User: The target is the regulatory protein RecX. Every structure and binding outcome discussed here comes from computation; none has been measured in a laboratory.
Target sequence: MSSTSSQAPEPTFSRVLDRAMRILSQRDHSREELKRKLQLNNQRAAWLQQQESQPIPEALLEKVLDWCQENGWLNDQRFTERFIQSRARKGYGPQRVRMELQQKGIDRDEINQALFDSEVDWSQCAAEVAKRKFGEPLPQSWAEKSKVQRFLMSKGFMMEDIQAIFRNIDD
Starting binder sequence: DIMARLDEQLRILVRMARRKGENPYNIERFFEYLRSRVEEARGDPEGFAQARALFEGYVAEQKARLSQ

Computed backbone of the complex, before any changes:
Amino acid sequence: MSSTSSQAPEPTFSRVLDRAMRILSQRDHSREELKRKLQLNNQRAAWLQQQESQPIPEALLEKVLDWCQENGWLNDQRFTERFIQSRARKGYGPQRVRMELQQKGIDRDEINQALFDSEVDWSQCAAEVAKRKFGEPLPQSWAEKSKVQRFLMSKGFMMEDIQAIFRNIDD
Amino acid sequence: DIMARLDEQLRILVRMARRKGENPYNIERFFEYLRSRVEEARGDPEGFAQARALFEGYVAEQKARLSQ
Repeated sequence: MSSTSSQAPEPTFSRVLDRAMRILSQRDHSREELKRKLQLNNQRAAWLQQQESQPIPEALLEKVLDWCQENGWLNDQRFTERFIQSRARKGYGPQRVRMELQQKGIDRDEINQALFDSEVDWSQCAAEVAKRKFGEPLPQSWAEKSKVQRFLMSKGFMMEDIQAIFRNIDD
Repeated sequence: DIMARLDEQLRILVRMARRKGENPYNIERFFEYLRSRVEEARGDPEGFAQARALFEGYVAEQKARLSQ
């Protein structure tokens, strides 16, 4: 008579790939980030059609991710390099970048190598961020310097890089 | 005739992106994928219907985003 709750159709390679390509068309992703989004989008699609979701089989998901990687749509090294540069331009320090890359599934050794290879001058970045927030010249009093330090720490800068700002400016 | 539609919508989206100062690279890459999807669907009505739905959904999404 009436059916029980319906199941979403089983995922196919072409449907999962279409979804992956649509996600990647918006921006670059790490492999792990795309994997998570595909499972999440699968769940949301079923929910919106009042169906129970069927998980994407692990083997199928890996095939789609491999296809994207083989065809240049996924590359964790490229993603990591671009992410570091993008976050630095947005005024974030290396501790924040490490935490975010770990959450995106990039392993610790790859993060360390990418930060080293990036050659970003984090002290210069910190100085530019401080100037945008506090103006030029930067504050001279110890109390106001402490405000600058706390702000830059909150952005993920290392104390060593923050202290370098004041060594260069104390003239 | 779907290829003519793809070319037309790509031109529209590229123009919209450029007017907003946006690099159209990701849009252009996705249309390369769409063209290959349509070619693979040659002689496959179900695959063609899926490719057409993908195309139309993407265009609608990008037009809404780029119109803001």
The starting binder is the first reference. Round one pairs two mutations, R37S/Y58H. Claim: this variant and the reference bind RecX about equally. True or false?

Reply: Start with what is replaced. The binder's Arg37, on its second helix, forms a salt bridge with the target's Asp18. Its Tyr58, on the third helix, rests against the target's Ser25. The claim is false: the variant is predicted to bind far worse. The model finds no reliable placement for it, so there are no new contacts to read. Serine is uncharged and cannot replace arginine's salt bridge, which may contribute, but the two mutations came together and the loss can't be assigned to either. The reference stays as it was.

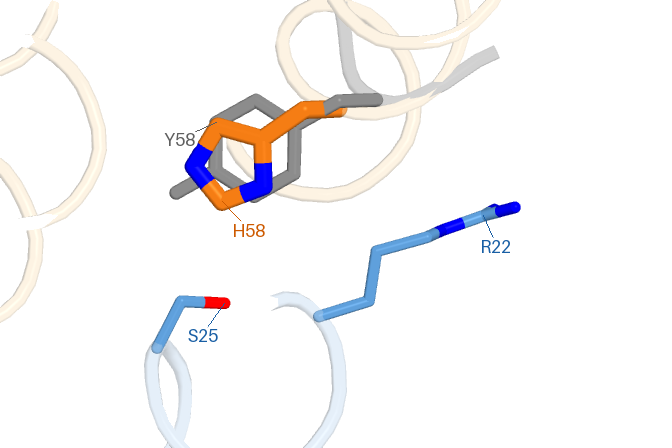
Close-up of Y58H, with the old side chain in gray, the new one in orange, and the target's Arg22 and Ser25 in blue. Throughout, dashed lines are the polar contacts of just the one model drawn; the discussion ignores those that don't recur across predictions.

User: I wonder if you could help me understand the effect of R29M/E61F on how well the binder recognises RecX.

Reply: Arg29, on the binder's second helix, lies against the target's Trp73 but has another positive charge, the target's Arg78, nearby. Glu61, on the third helix, makes a salt bridge with the target's Arg22. Recognition is predicted to suffer badly, again with no dependable pose. Phenylalanine has no charge to offer Arg22, so losing that salt bridge is a plausible part of the problem. What R29M does by itself remains unknown. The reference is unchanged.

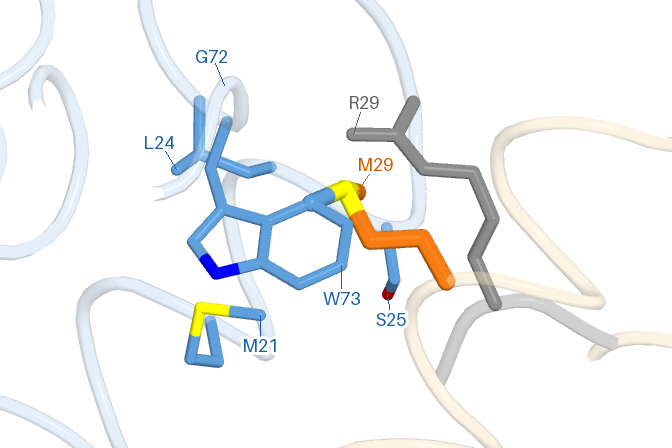
Close-up of R29M, with the target's Met21, Leu24, Ser25, Gly72 and Trp73.

User: What's the likely effect of Y25E/N26H, two neighbours on the second helix?

Reply: In the reference, Tyr25 has no lasting contact with the target, while Asn26 sits against the target's Ser25. The prediction is a gain in binding. Glu25 now forms a salt bridge with the target's Arg82. His26 keeps Ser25, adds contact with the target's Arg27, and hydrogen-bonds with Asp28, including its backbone. The likely reason is that an acid suits a basic partner, while a polar ring suits this polar loop. The pair is credited jointly, and both mutations carry forward into the new reference.

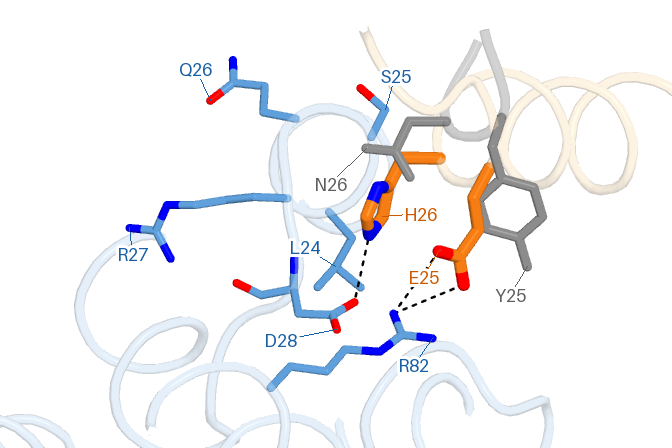
Close-up of Y25E and N26H, with the target's Leu24, Ser25, Gln26, Arg27, Asp28 and Arg82.

User: Now H26K alone. Claim: the variant binds as well as the new reference. True or false?

Reply: His26 is the residue touching the target's Ser25 and Arg27 and hydrogen-bonding with Asp28. The claim is false, and by a wide margin: predicted binding is far weaker. Lys26 does gain a salt bridge with Asp28, but the contacts with Ser25 and Arg27 go, as does the neighbouring salt bridge between the binder's Glu25 and the target's Arg82. One attractive charge pair apparently doesn't repay the lost network. His26 stays.

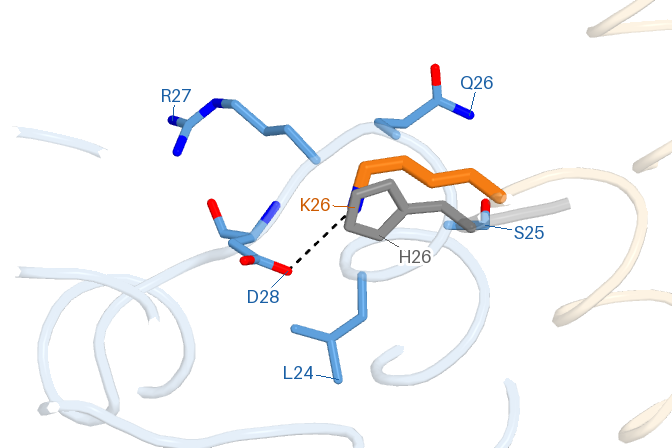
Close-up of H26K, with the target's Leu24, Ser25, Gln26, Arg27 and Asp28.

User: I'd like to understand how F30L/Y58F affects recognition of the target.

Reply: Phe30, on the second helix, covers the target's Met21, Arg22 and Ser25. Tyr58 approaches Ser25 from the third helix. Recognition is expected to suffer severely, and the modelled complex is too uncertain to yield contacts. F30L removes an aromatic ring and Y58F removes a hydroxyl; either loss could matter, and this round can't separate them. The reference keeps both original residues.

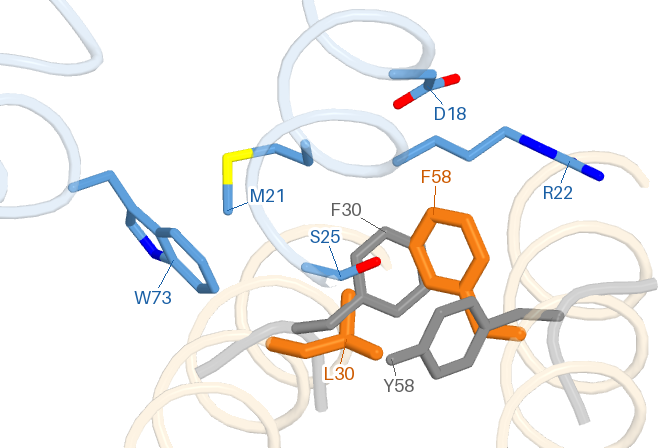
Close-up of F30L and Y58F, with the target's Asp18, Met21, Arg22, Ser25 and Trp73.

User: What's the likely effect of E25Q?

Reply: Glu25 is the residue holding the target's Arg82 through a salt bridge. A loss in binding is predicted, though not a collapse. Gln25 makes only marginal contact with Arg82. Glutamine is similar in size to glutamate but carries no charge, so this single mutation suggests that the negative charge itself is useful here. Glu25 remains in the reference.

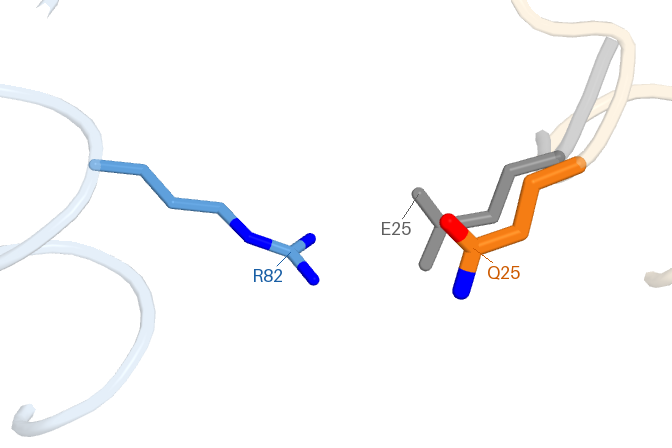
Close-up of E25Q, with the target's Arg82.

User: Next, L54F on the third helix. Would it be true to say that it leaves binding about equal?

Reply: Leu54 sits against the target's Asp18 and Arg22. The statement is false; the variant is predicted to bind worse. Phe54 still meets Asp18 but no longer reaches Arg22, while the binder's Arg37 gains some packing against Asp18. The larger ring may simply fit this spot less well than leucine, and the extra Arg37 contact doesn't make up for it. Leu54 is retained.

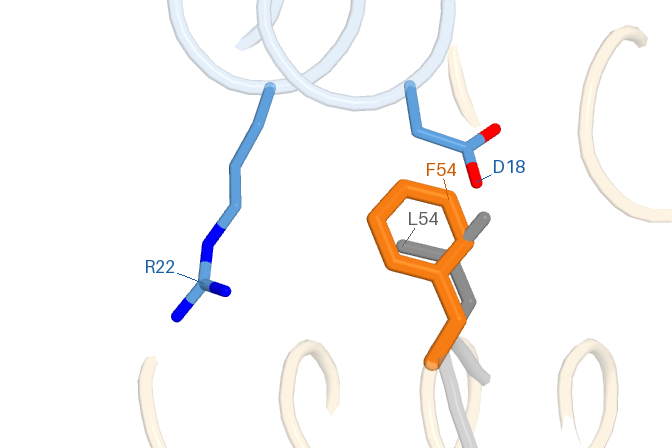
Close-up of L54F, with the target's Asp18 and Arg22.

User: Could you explain what H26N/Q62A does to recognition?

Reply: His26 has the Ser25, Arg27 and Asp28 contacts described earlier. Gln62, on the third helix, has no steady contact with the target. Recognition is predicted to weaken. Asn26 still packs against Ser25 and Arg27 but loses the hydrogen bonds with Asp28, and Ala62 remains without a steady contact. The missing hydrogen bonds are the likeliest explanation, although Q62A can't be fully excluded. The reference doesn't change.

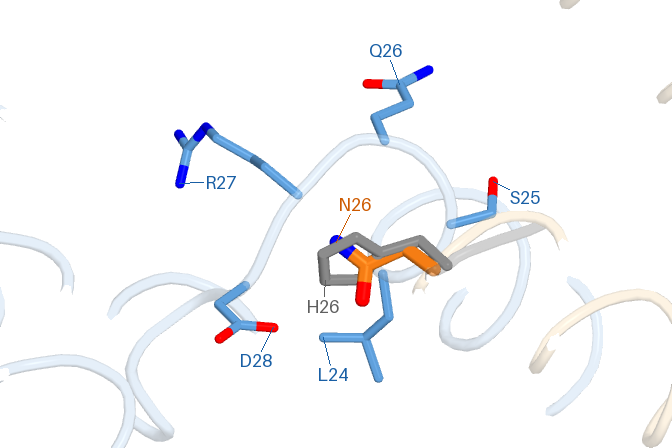
Close-up of H26N, with the target's Leu24, Ser25, Gln26, Arg27 and Asp28.

User: What's the likely effect of another mutation at that position, H26R, combined with G57D?

Reply: The same His26 contacts are at stake. Gly57, on the third helix, only grazes the target's Arg22. No real change in binding is predicted. Arg26 keeps Ser25 and Arg27, forms a salt bridge with Asp28, and hydrogen-bonds to the backbone of the target's Leu24. Against that, it brings a positive charge near the target's Arg82, and Glu25 loses its salt bridge there. Asp57 still only grazes Arg22. Gains and losses seem to offset each other, so the reference keeps His26 and Gly57.

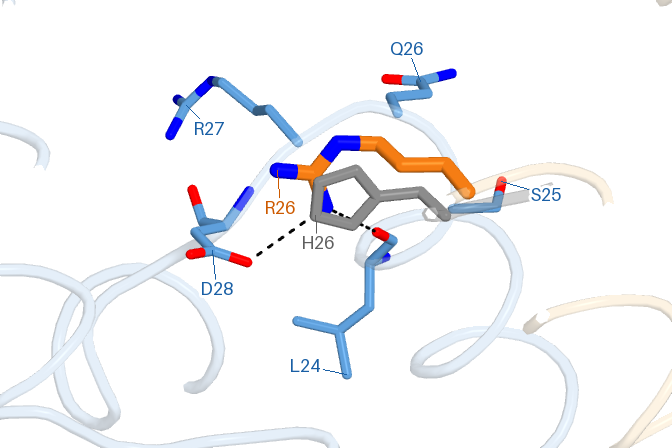
Close-up of H26R, with the target's Leu24, Ser25, Gln26, Arg27 and Asp28.

User: On to F30Y. True or false: the variant and the reference bind about equally?

Reply: Phe30 covers Met21, Arg22 and Ser25 on the target. False: the variant is predicted to bind better. Tyr30 touches the same three residues, and the binder's Tyr58 now also packs against Arg22. Tyrosine keeps the aromatic ring and adds a polar hydroxyl, which may suit a patch that mixes greasy and polar groups. The contacts listed only partly explain the gain. F30Y joins the reference.

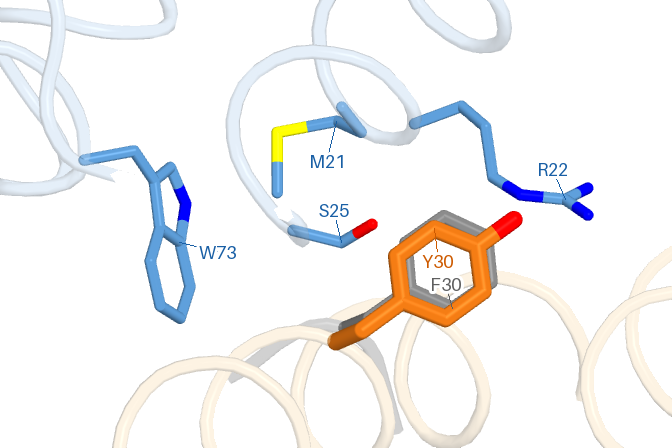
Close-up of F30Y, with the target's Met21, Arg22, Ser25 and Trp73.

User: I'm curious how R29Y/E61M changes recognition.

Reply: In the present reference, Arg29 forms a salt bridge with the target's Asp28 and lies against Trp73, but it also sits near two like charges, Arg78 and Arg82. Glu61 still pairs with Arg22. Recognition is predicted to fall drastically, with no trustworthy pose. Methionine can't replace glutamate's charge opposite Arg22, which is one reasonable suspect. R29Y might contribute too, and nothing here isolates it. The reference stands.

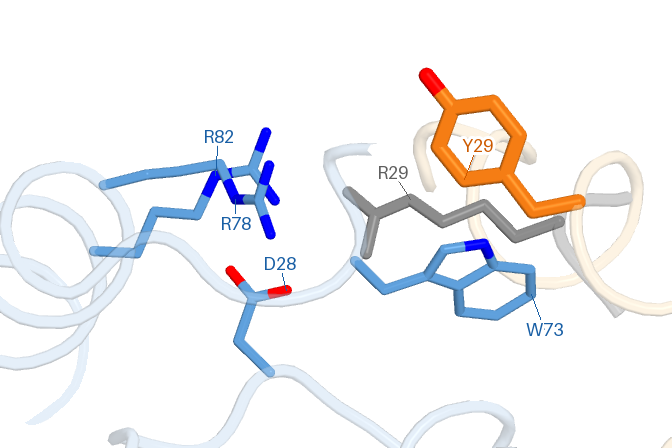
Close-up of R29Y, with the target's Asp28, Trp73, Arg78 and Arg82.

User: What's the likely effect of E32N/Y33F, both on the second helix?

Reply: Glu32 packs against the target's Trp73. Tyr33 sits among Leu17, Asp18, Met21 and Trp67, and hydrogen-bonds to Asp18. A large loss in binding is predicted. Asn32 has no steady contact, and Phe33 keeps only Leu17 and Met21. Phenylalanine lacks the hydroxyl needed for tyrosine's hydrogen bond, a likely factor, but the loss of Glu32's contact is mixed in with it. Both original residues stay.

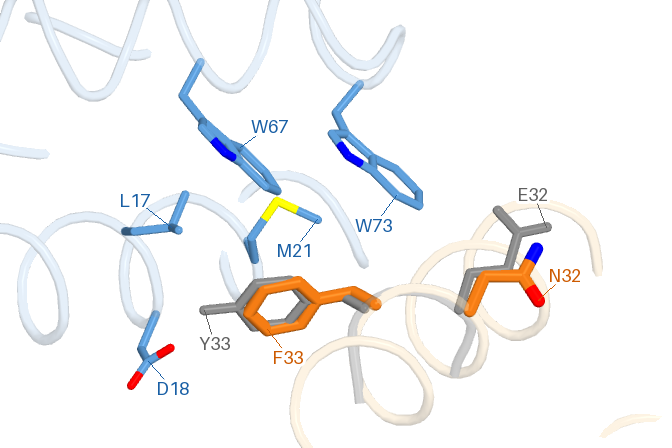
Close-up of E32N and Y33F, with the target's Leu17, Asp18, Met21, Trp67 and Trp73.

User: Consider R29N/Q50R. Claim: it matches the reference in binding. True or false?

Reply: Arg29 has its salt bridge with Asp28 and its contact with Trp73, alongside the nearby charges of Arg78 and Arg82. Gln50, on the third helix, has no steady contact with the target. The claim is false, because the variant is predicted to bind better. Asn29 keeps Trp73 but gives up the salt bridge, while leaving no like charge beside the two arginines. Arg50 gains a salt bridge with Asp18 and packs against Arg15, despite their matching charges. Relief from repulsion and the new salt bridge are both plausible causes, and the round doesn't divide the credit. Both mutations enter the reference.

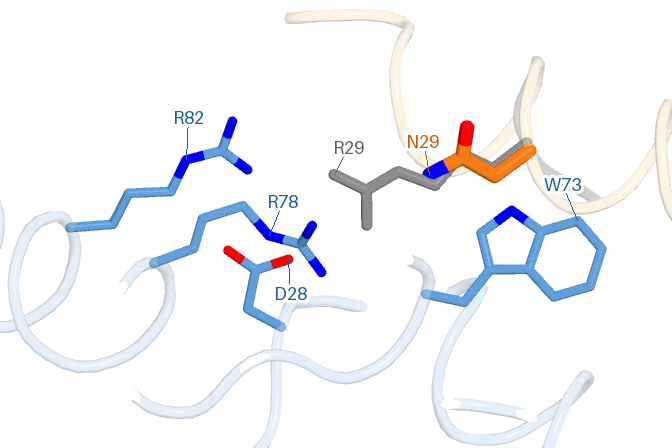
Close-up of R29N, with the target's Asp28, Trp73, Arg78 and Arg82.

User: How would Y33R affect recognition? It puts a positive charge close to Asp18.

Reply: Tyr33 has that hydrogen bond to Asp18, plus its contacts with Leu17, Met21 and Trp67. Recognition is predicted to suffer greatly, and the model gives no reliable pose. The mutation stands alone, so the loss belongs to it. A likely reason is that arginine, though able in principle to attract Asp18, is a poor substitute for an aromatic ring among largely hydrophobic neighbours. Tyr33 stays.

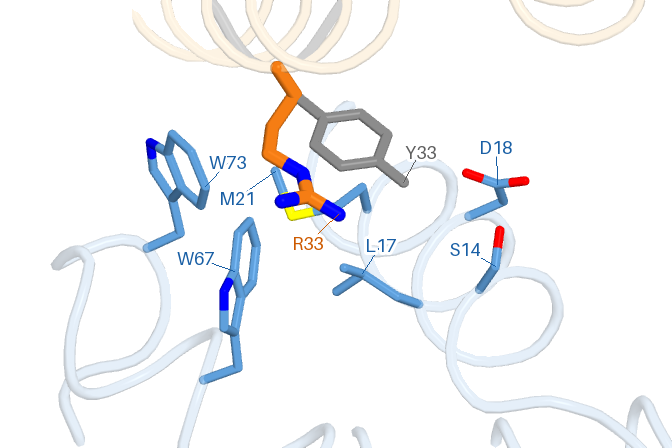
Close-up of Y33R, laid onto the earlier design's pose, with the target's Ser14, Leu17, Asp18, Met21, Trp67 and Trp73.

User: And what's the likely effect of Y33K, with a slimmer positive side chain?

Reply: The contacts at risk are the same: Leu17, Asp18, Met21 and Trp67. Another large loss in binding is predicted, again without a dependable pose. Lysine also lacks an aromatic ring and brings a charge into that setting, so the same inference fits. The reference still has Tyr33.

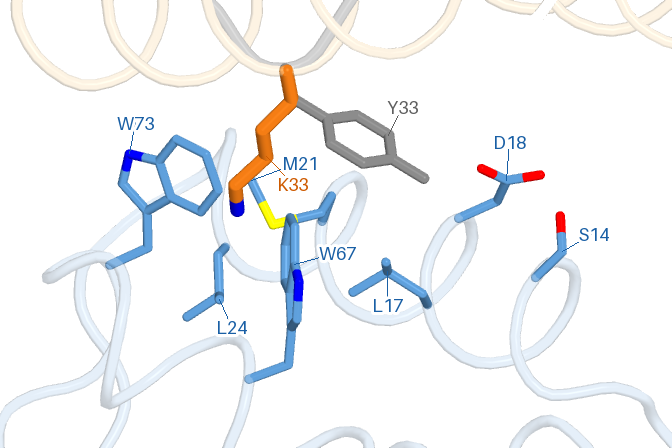
Close-up of Y33K, laid onto the earlier design's pose, with the target's Ser14, Leu17, Asp18, Met21, Leu24, Trp67 and Trp73.

User: Now R50Q/Y58E, which reverses one earlier mutation and adds another. True or false: binding stays about equal?

Reply: Arg50 has its salt bridge with Asp18 and its packing against Arg15. Tyr58 packs against Arg22 and Ser25. False: predicted binding is far weaker. Gln50 has no steady contact. Glu58 does form a salt bridge with Arg22 but leaves Ser25, and elsewhere Glu32 loses Trp73 and Leu54 loses Asp18. The new charge pair evidently doesn't compensate for so much lost contact, though the two mutations can't be weighed separately. The reference keeps Arg50 and Tyr58.

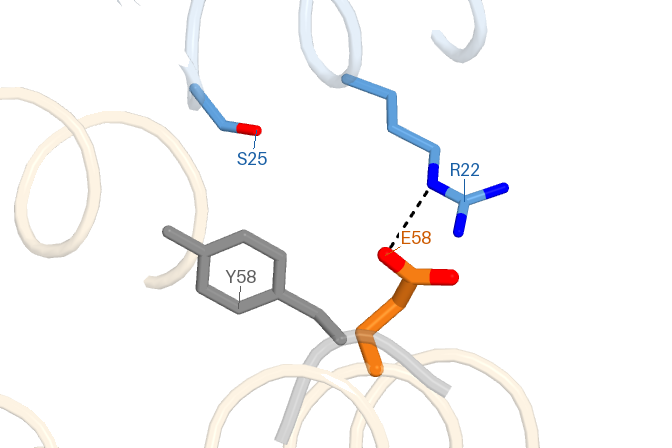
Close-up of Y58E, with the target's Arg22 and Ser25.

User: Can you help me see what E40A/E61D does to recognition?

Reply: Glu40, on the second helix, has no steady contact with the target; Glu61 holds Arg22 by a salt bridge. Recognition is predicted to look essentially the same. Ala40 remains without a contact, and Asp61 preserves the salt bridge, as its matching negative charge would suggest. Arg50 loses its packing against Arg15, with no clear cost. The reference is kept.

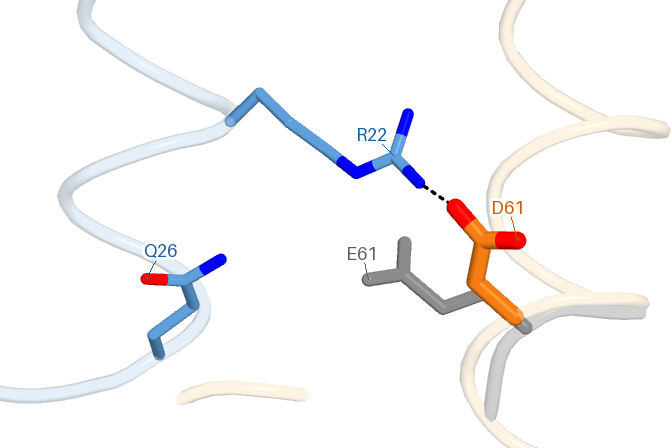
Close-up of E61D in the variant with E40A, with the target's Arg22 and Gln26.

User: What's the likely effect of D1S/E61D?

Reply: Asp1, in the loop at the start of the binder, has no steady contact with the target, and Glu61 has its Arg22 salt bridge. No real change in binding is predicted. Ser1 also makes no steady contact, and Asp61 again keeps the salt bridge. The shorter acid seems to serve about as well as glutamate. Neither mutation is carried forward.

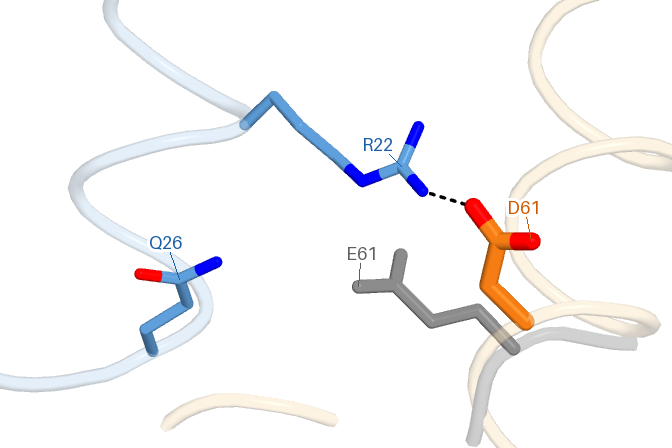
Close-up of E61D in the variant with D1S, with the target's Arg22 and Gln26.

User: Which design is the overall best, then?

Reply: It is the reference from the R29N/Q50R round, which combines Y25E, N26H, R29N, F30Y and Q50R. It is predicted to bind far better than the starting binder.
Final binder sequence: DIMARLDEQLRILVRMARRKGENPEHIENYFEYLRSRVEEARGDPEGFARARALFEGYVAEQKARLSQ

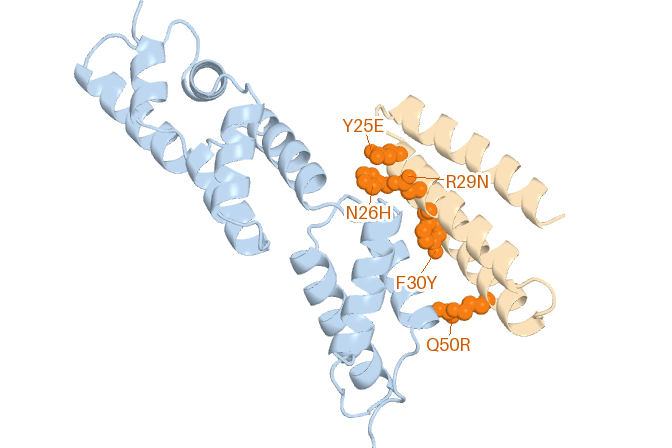
The whole final complex, with the target in pale blue, the binder in pale orange, and the side chains that differ from the start as orange spheres.

User: What does this target want from a binder?

Reply: The predictions favor an aromatic, partly polar core on the second helix. Position 33 wants tyrosine: arginine and lysine each fail alone, and phenylalanine fails alongside E32N. Position 30 favors tyrosine over phenylalanine; leucine fails there, but only together with Y58F.

Around that core, charges should oppose the target's. Position 25 wants glutamate facing Arg82, since glutamine is weaker. Position 61 accepts glutamate or aspartate facing Arg22, while the uncharged replacements fail in mixed rounds. Arg37 and Arg50 both pair with Asp18, and the variants that remove either one do badly, though always with a change at position 58 as well.

Position 26 favors histidine, which can hydrogen-bond with Asp28 while touching Ser25 and Arg27. Arginine with G57D is about equal, asparagine with Q62A is weaker, and lysine is much weaker. At position 29, asparagine appears in the best design, but its gain is shared with Q50R. Position 54 prefers leucine to phenylalanine. Position 58 is best left as tyrosine: histidine, phenylalanine and glutamate all appear in failed variants, each with a second mutation.

What to avoid is a charge in place of Tyr33, the loss of an acid facing Arg22 or Arg82, and the assumption that one new salt bridge will repay a broken network of contacts.